A binder for this site had to cover exposed nonpolar side chains while accommodating the charges around them. On the target, the biotin carboxyl carrier protein of bacterial acetyl-CoA carboxylase, a loop of prolines, alanines and glutamates lay beside strands bearing aromatic, aliphatic and charged residues. The binder was a nanobody, numbered sequentially along its chain rather than by an antibody scheme. All structures and binding outcomes here were predictions, with no measured affinities behind them.

Target sequence: MAKKKVKAKMSGVFYRRPAPEEPAYCEVGDVVKKKQVLALLETMKVFQKVKSTADGKIVEILAENEQPLKDGDVMFIIETE

Starting nanobody: QVQLVETGGGLVQTGGSLRLSCKASGRYFDFYTMGWFRQAPGKERDFVAKIEAFDGSTTYADSVKGRFTISRDNASNMVYLLMNNLKPEDTAVYYCAAVLIGYDFDYDTGNIPYWGQGTQVTVSS

Predicted structure:
């Protein structure tokens, strides 16, 4: 089994959910597919979709909703086959 | 929660134009990616066009590119489909649809889209 890191590709604000009263896109333990949206990263009022880099299970979420992130910060760890 | 009501359907001749409207009610309209789908008799519901939440980028099915234009007005909670150069194969019930930003209109992510009741468009030869 391998672990893949999903890293921020630029500085921005991390959002776990699409809107304030909605569930998060994903939780620890969820099985996700490559290119599945896991979060948003807002930079200068442009939302970028944060997508899984692999099929697998989310084993860690390393950023909190509305947390400012820097380029290179790890957001998710995905356990793959 | 969002409710969607389509208007603007009708009977039109080949080569004609129609503008469909969809009024959305509910909170956080700006956070929704909006779309149009259509269903001809005996066929599955097909994607027509979508317009993304916030950045407003648009995507069209190949069969309608250059003829149809999707737009939205967030101040009035409206989404539109301008249909030009209509053809008999465009005959269908047209549905407005909404998903929160980040999700797709298919159901594989556990987020179920909101759908309107549909409006009939009939294009005569």
């Amino acid at each position: 089994m391998a672990k893949k890191k999903v890293k921020a590709k630029m500085s921005g604000v991390f959002y776990r959910r699409p809107a304030p009263e909605e569930p998060a896109y994903c939780e620890v333990g969820d099985v996700v597919k490559k290119k599945q949206v896991l979060a948003l990263l807002e930079t200068m009022k442009v939302f970028q979709k944060v997508k899984s880099t692999a099929d697998g299970k989310i084993v860690e979420i390393l950023a909190e909703n509305e947390q400012p992130l820097k380029d290179g910060d790890v957001m998710f760890i995905i356990e793959t086959e | 929660q969002v409710q969607l009501v389509e208007t603007g359907g009708g009977l039109v001749q080949t080569g004609g134009s129609l503008r469909l409207s969809c009024k959305a009610s509910g909170r956080y309209f700006d956070f929704y990616t909006m779309g149009w789908f259509r269903q001809a008799p005996g066929k599955e519901r097909d994607f027509v066009a979508k317009i993304e939440a916030f950045d407003g980028s648009t995507t069209y099915a190949d069969s309608v590119k250059g003829r149809f234009t999707i737009s939205r007005d967030n101040a009035s909670n409206m989404v539109y489909l301008l249909m030009n150069n209509l053809k008999p194969e465009d005959t269908a019930v047209y549905y407005c649809a909404a998903v929160l930003i980040g999700y797709d209109f298919d159901y594989d992510t556990g987020n179920i889209p909101y759908w309107g009741q549909g409006t009939q468009v009939t294009v005569s030869s």

Each step mutated the parent, meaning the best design up to that point, and was compared with it.

## Step 1: position 102

The mutation p.Gly102Ala added a methyl group in CDR3, where glycine had grazed the target's Tyr25, Val37 and Lys49. Predicted affinity was lower, and the parent was kept. The variant could not be placed reliably, perhaps because this position needed glycine's small size or backbone freedom.

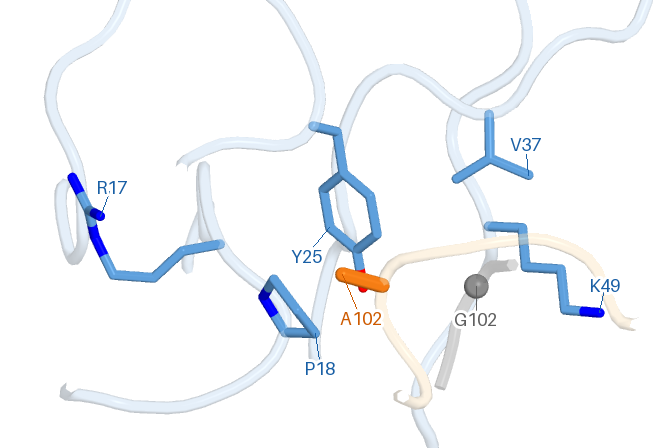
p.Gly102Ala laid onto the parent's pose near target Tyr25, Val37 and Lys49, with the old side chain gray, the new one orange and target residues blue. Dashes in these pictures mark polar contacts in a single prediction; a bond that most other predictions lack is treated as absent in the text.

## Step 2: position 31

In CDR1, p.Phe31Leu replaced a ring that rested on target Pro18, Ala19 and Pro20. The result was a predicted loss, and leucine was not retained. No dependable binding geometry emerged. A branched side chain may have matched this proline-rich stretch less well than a flat ring.

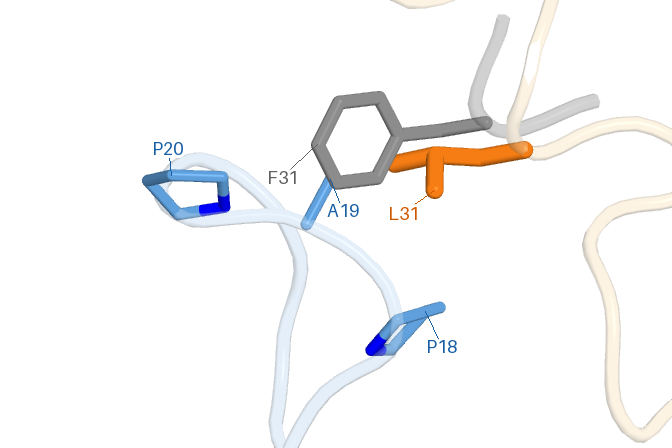
p.Phe31Leu beside target Pro18, Ala19 and Pro20.

## Step 3: position 28

The mutation p.Tyr28Leu removed a CDR1 ring lying against target Pro20. The variant was predicted to bind more tightly and became the parent. Leu28 only brushed target Ala19 and Glu21. Elsewhere, binder Tyr103 reached target Val37, while binder Lys50 came near the like-charged target Lys49. Leucine's own contacts hardly explained the gain, though losing the ring may have let the loops settle differently.

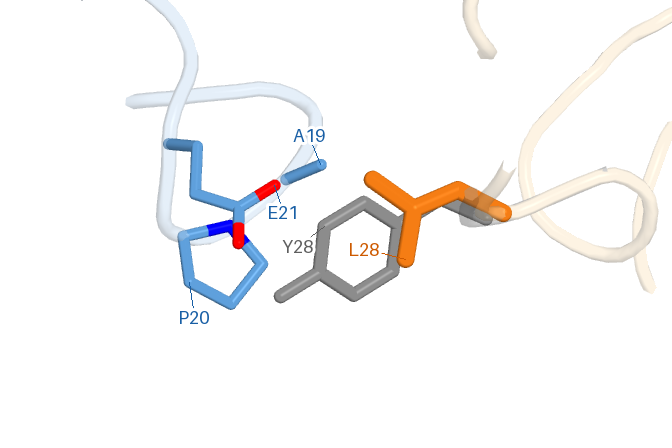
p.Tyr28Leu with target Ala19, Pro20 and Glu21.

## Step 4: positions 101 and 103

CDR3 received p.Ile101Val/p.Tyr103Trp. Ile101 had touched target Pro18, Leu40 and Phe47 and made a backbone hydrogen bond to Tyr25, while Tyr103 had lain against target Tyr25 and Val37. The modelled interaction got much weaker, and neither mutation was kept. The variant's placement was uncertain. Shrinking one side chain while enlarging another could have spoiled the loop's fit, but their effects could not be separated.

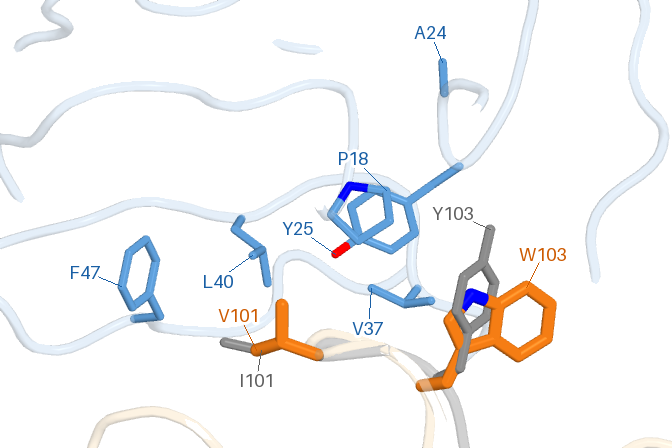
p.Ile101Val/p.Tyr103Trp laid onto the parent's pose near target Pro18, Tyr25, Val37, Leu40 and Phe47.

## Step 5: positions 31 and 114

In p.Phe31His/p.Tyr114His, the first mutation replaced a ring touching target Ala19 and Pro20, and the second a CDR3 residue without steady target contact. The predicted effect was positive, and both were carried forward. His31 stayed against Ala19 and hydrogen-bonded to the backbone of target Pro18. His114 made no steady contact, and binder Tyr103 left target Val37. A ring able to donate a hydrogen bond plausibly suited the exposed backbone, although His31 was not tested alone.

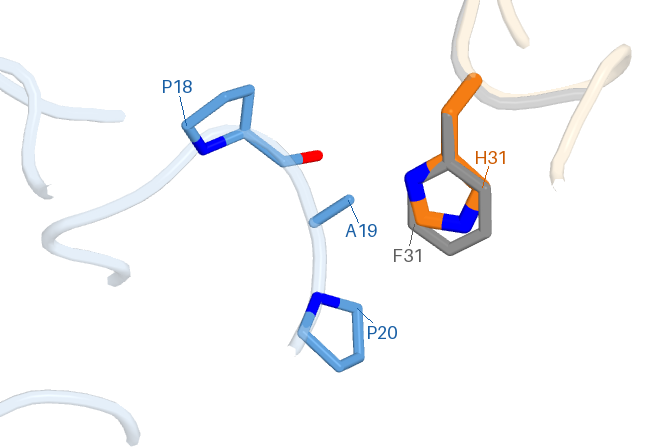
p.Phe31His beside target Pro18, Ala19 and Pro20.

## Step 6: position 52

The CDR2 mutation p.Glu52Leu replaced the salt-bridge partner of target Lys49. A large predicted loss followed, so glutamate stayed. The model found no trustworthy arrangement of the complex. Leucine could not pair with the lysine's charge, which probably mattered in the parent's pose.

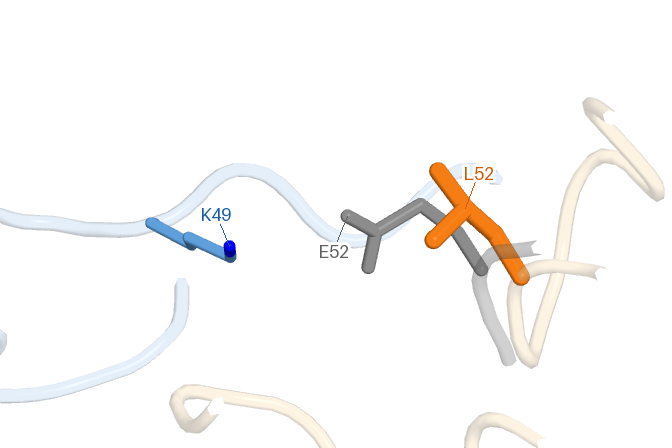
p.Glu52Leu opposite target Lys49.

## Step 7: positions 31 and 54

The pair p.His31Arg/p.Phe54Val altered the histidine that contacted target Ala19 and the Pro18 backbone, along with a CDR2 ring resting on target Phe47. Predicted affinity was far lower, and the parent stood. Arg31 kept the backbone hydrogen bond and touched Phe47, while Val54 lay against target Lys49 instead. Valine may have been too short to cover Phe47, or arginine a poor substitute for a compact ring.

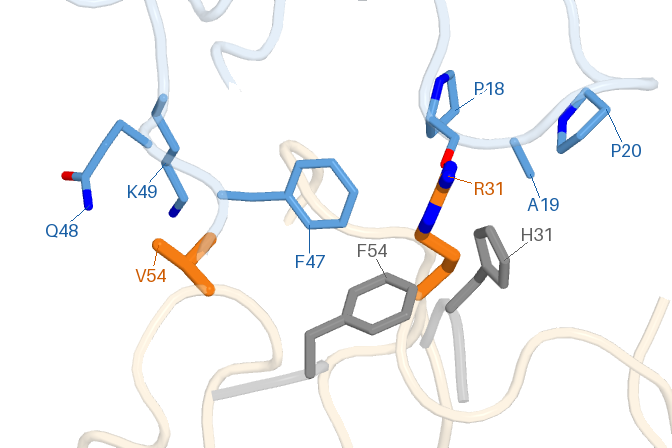
p.His31Arg/p.Phe54Val with target Pro18, Ala19, Phe47 and Lys49.

## Step 8: position 102

With p.Gly102Tyr, an aromatic side chain replaced the glycine that skimmed target Tyr25, Val37, Leu40 and Lys49. The variant was predicted to bind much more weakly and was dropped. As with alanine, no reliable pose resulted, suggesting that this position had little tolerance for a side chain.

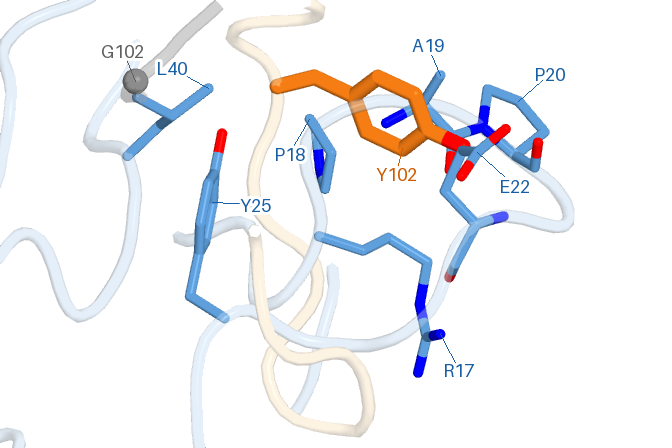
p.Gly102Tyr laid onto the parent's pose near target Pro18, Tyr25 and Leu40.

## Step 9: positions 28 and 31

The mutations p.Leu28Tyr/p.His31Phe restored the original CDR1. Leu28 had made only glancing contact with target Ala19, while His31 had touched it and bonded to the Pro18 backbone. The predicted effect was strongly negative, and the parent was retained. Tyr28 returned to target Pro20 and Phe31 to Ala19 and Pro20, without the hydrogen bond. Since His114 remained, it evidently could not sustain the earlier gains without the CDR1 changes.

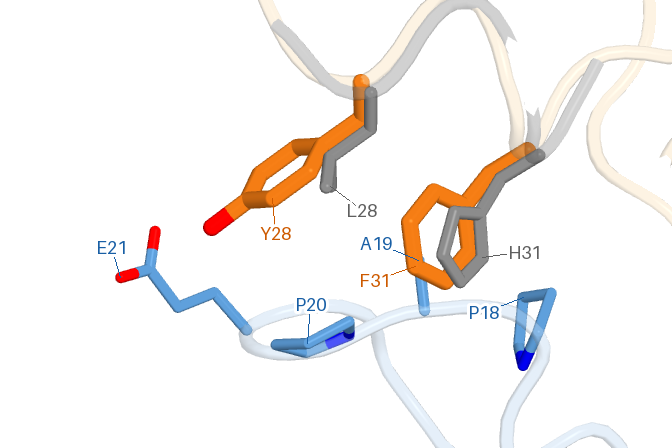
p.Leu28Tyr/p.His31Phe along target Pro18, Ala19, Pro20 and Glu21.

## Step 10: positions 28, 54, 100 and 101

All three CDRs changed in p.Leu28Arg/p.Phe54Gln/p.Leu100Pro/p.Ile101Val. On the target, Leu28 had grazed Ala19, Phe54 had covered Phe47, and Leu100 had touched Pro18 and Glu22. Ile101 had contacted Pro18, Leu40 and Phe47 and bonded to Tyr25 through its backbone. The modelled interaction got stronger, making this the new parent.

The pose shifted. Arg28 lay against target Ala19 and formed a salt bridge with Glu42, and Gln54 touched target Val46 and Phe47. Pro100 kept leucine's partners, while Val101 kept isoleucine's except Pro18. Binder Arg27 gained contact with target Pro20 and a backbone hydrogen bond to Glu21, and His31 moved from Ala19 to Phe47. The bridge between binder Glu52 and target Lys49 disappeared. New charge pairing and a stiffer CDR3 may have compensated, but no single mutation could be credited here.

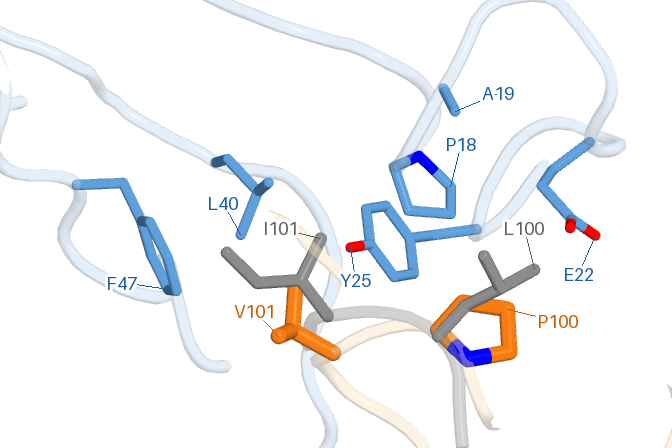
p.Leu100Pro/p.Ile101Val against target Pro18, Glu22, Tyr25, Leu40 and Phe47.

## Step 11: positions 32 and 103

The pair p.Tyr32Val/p.Tyr103Phe replaced two tyrosines. Tyr32 in CDR1 had touched target Ala19 and Glu22, hydrogen-bonding to the latter, and Tyr103 had rested on target Tyr25. Predicted affinity fell sharply, so both tyrosines stayed. The complex could not be modelled with confidence. Valine lacked both ring and hydroxyl, a plausible cause, though losing the hydroxyl at 103 may also have mattered.

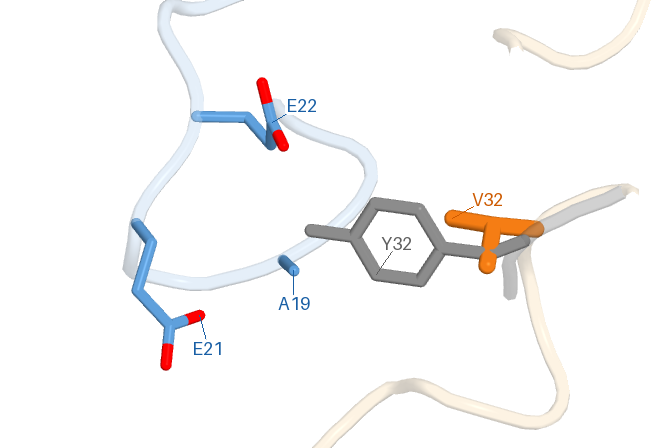
p.Tyr32Val laid onto the parent's pose near target Ala19, Glu21 and Glu22.

## Step 12: positions 27 and 108

Next came p.Arg27His/p.Asp108Asn. Arg27 in CDR1 had touched target Pro20 and held Glu21 by a salt bridge and a backbone hydrogen bond, whereas Asp108 in CDR3 had no steady target contact. This gave a predicted gain, and both mutations entered the parent. His27 lay against Pro20 and Glu21, kept the backbone bond and replaced the bridge with a hydrogen bond. Asn108 made no steady contact, and binder Arg28 left target Ala19. Either a closer fit by histidine or removal of negative charge facing an acidic site could have helped.

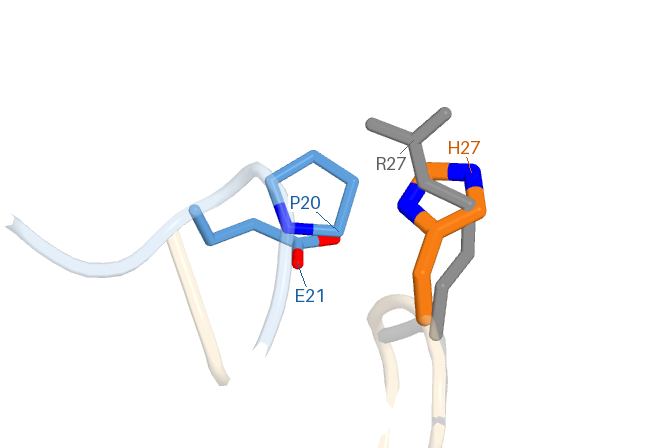
p.Arg27His beside target Pro20 and Glu21.

## Step 13: position 32

The mutation p.Tyr32Phe removed only the hydroxyl from a residue that touched target Ala19 and Glu22 and hydrogen-bonded to Glu22. Predicted affinity was lower, and tyrosine was kept. Phe32 preserved the ring contacts without the hydrogen bond, and binder Pro100 lost contact with Glu22. The hydroxyl therefore seemed to help hold that glutamate against the binder.

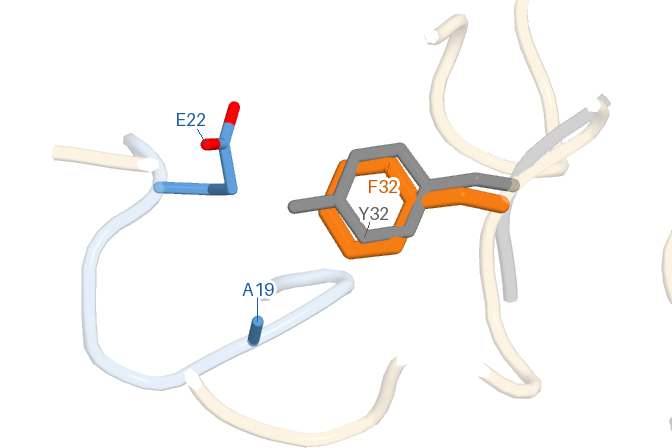
p.Tyr32Phe with target Ala19 and Glu22.

## Step 14: positions 26 and 31

CDR1 received p.Gly26Tyr/p.His31Asn. Gly26 had brushed target Glu21. In this parent, His31 touched target Leu40 and Phe47 and hydrogen-bonded to Glu42 and the Pro18 backbone. The modelled interaction got weaker, and the pair was discarded.

Tyr26 likewise only skimmed Glu21, and Asn31 kept just the Pro18 bond. Binder Arg28 traded its Glu42 salt bridge for contact with target Ala19 and Phe47, and Gln54 stopped resting against Phe47. A like-charge approach between binder Asp30 and Glu42 also vanished. Asparagine probably reproduced only part of histidine's role, although Tyr26 could have contributed.

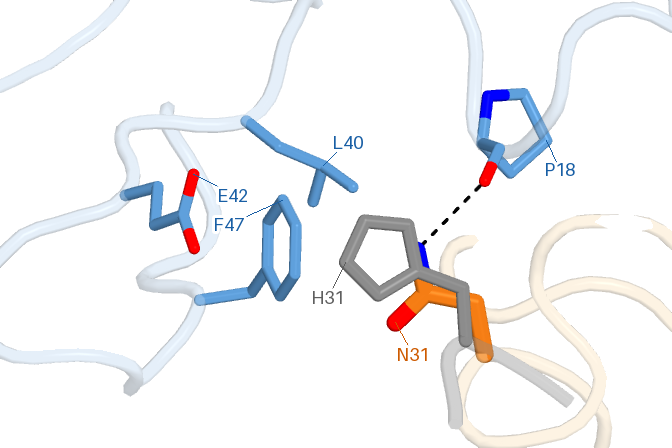
p.His31Asn among target Pro18, Leu40, Glu42 and Phe47.

## Step 15: position 100

The reversion p.Pro100Leu replaced the proline lying against target Pro18 and Glu22. The predicted loss was large, and proline remained. No convincing pose was found. Leucine had reached the same partners in earlier parents, so proline's value in this background probably lay in shaping the CDR3 backbone.

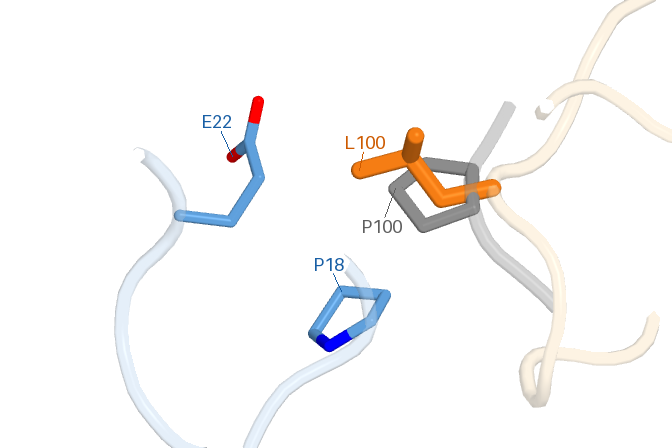
p.Pro100Leu beside target Pro18 and Glu22.

## Step 16: positions 28, 54, 101 and 103

The set p.Arg28His/p.Gln54Leu/p.Val101Met/p.Tyr103Met spanned all three CDRs. Arg28 had paired with target Glu42, and Gln54 had touched target Val46 and Phe47 and bonded to the Phe47 backbone. Val101 had contacted target Leu40 and Phe47, with a backbone bond to Tyr25, against which Tyr103 rested. The variant was predicted to bind far more weakly and was not kept.

His28 touched only Ala19, while Leu54 and Met103 had no steady target contact. Met101 kept Leu40 and the backbone bond but lost Phe47. Binder His31 lost Leu40 and Glu42, and Asp30 no longer lay near Glu42. The loss probably reflected several anchors loosening together.

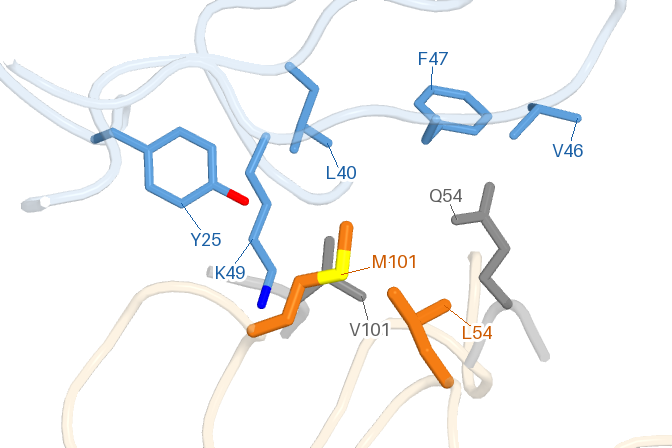
p.Gln54Leu/p.Val101Met near target Tyr25, Leu40, Val46, Phe47 and Lys49.

## The resulting design

The best design came from step 12, with a confidently modelled interface and a predicted affinity far higher than that of the start.

Its sequence: QVQLVETGGGLVQTGGSLRLSCKASGHRFDHYTMGWFRQAPGKERDFVAKIEAQDGSTTYADSVKGRFTISRDNASNMVYLLMNNLKPEDTAVYYCAAVPVGYDFDYNTGNIPHWGQGTQVTVSS

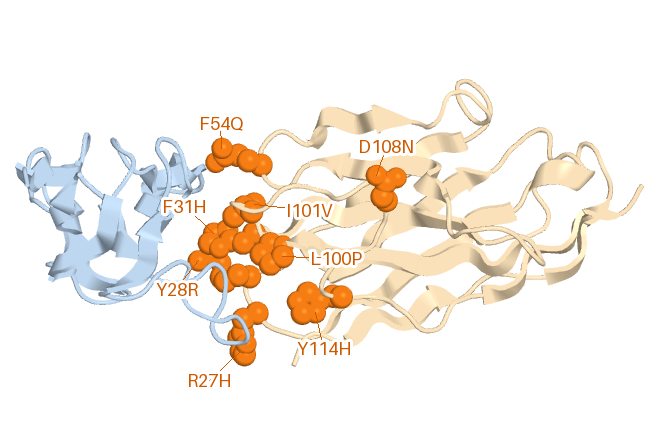
The final complex, with the target pale blue, the binder pale orange and side chains differing from the start as orange spheres.

The predictions favored a polar CDR1 facing the target's glutamates: His27 at Glu21, Arg28 at Glu42 and Tyr32, hydroxyl included, at Glu22. Binder His114 also bonded to Glu22 in the final model. Position 31 appeared to need a compact polar ring that could bond to the target's Pro18 backbone and Glu42 while covering Leu40 and Phe47. Binder Gln54 similarly combined contact with Phe47 and a bond to its backbone. In CDR3, the models favored rigid Pro100 against target Pro18, a branched aliphatic residue at 101 against Leu40 and Phe47, glycine at 102 and tyrosine at 103 against Tyr25. Several of these preferences rested on grouped mutations.

The predictions argued against adding a side chain at 102, restoring the original aromatics at 28 and 31, returning leucine to 100 in the shifted pose, or swapping hydrogen-bonding side chains for purely nonpolar ones. That included Glu52 while it paired with target Lys49, although the final pose did without that bridge.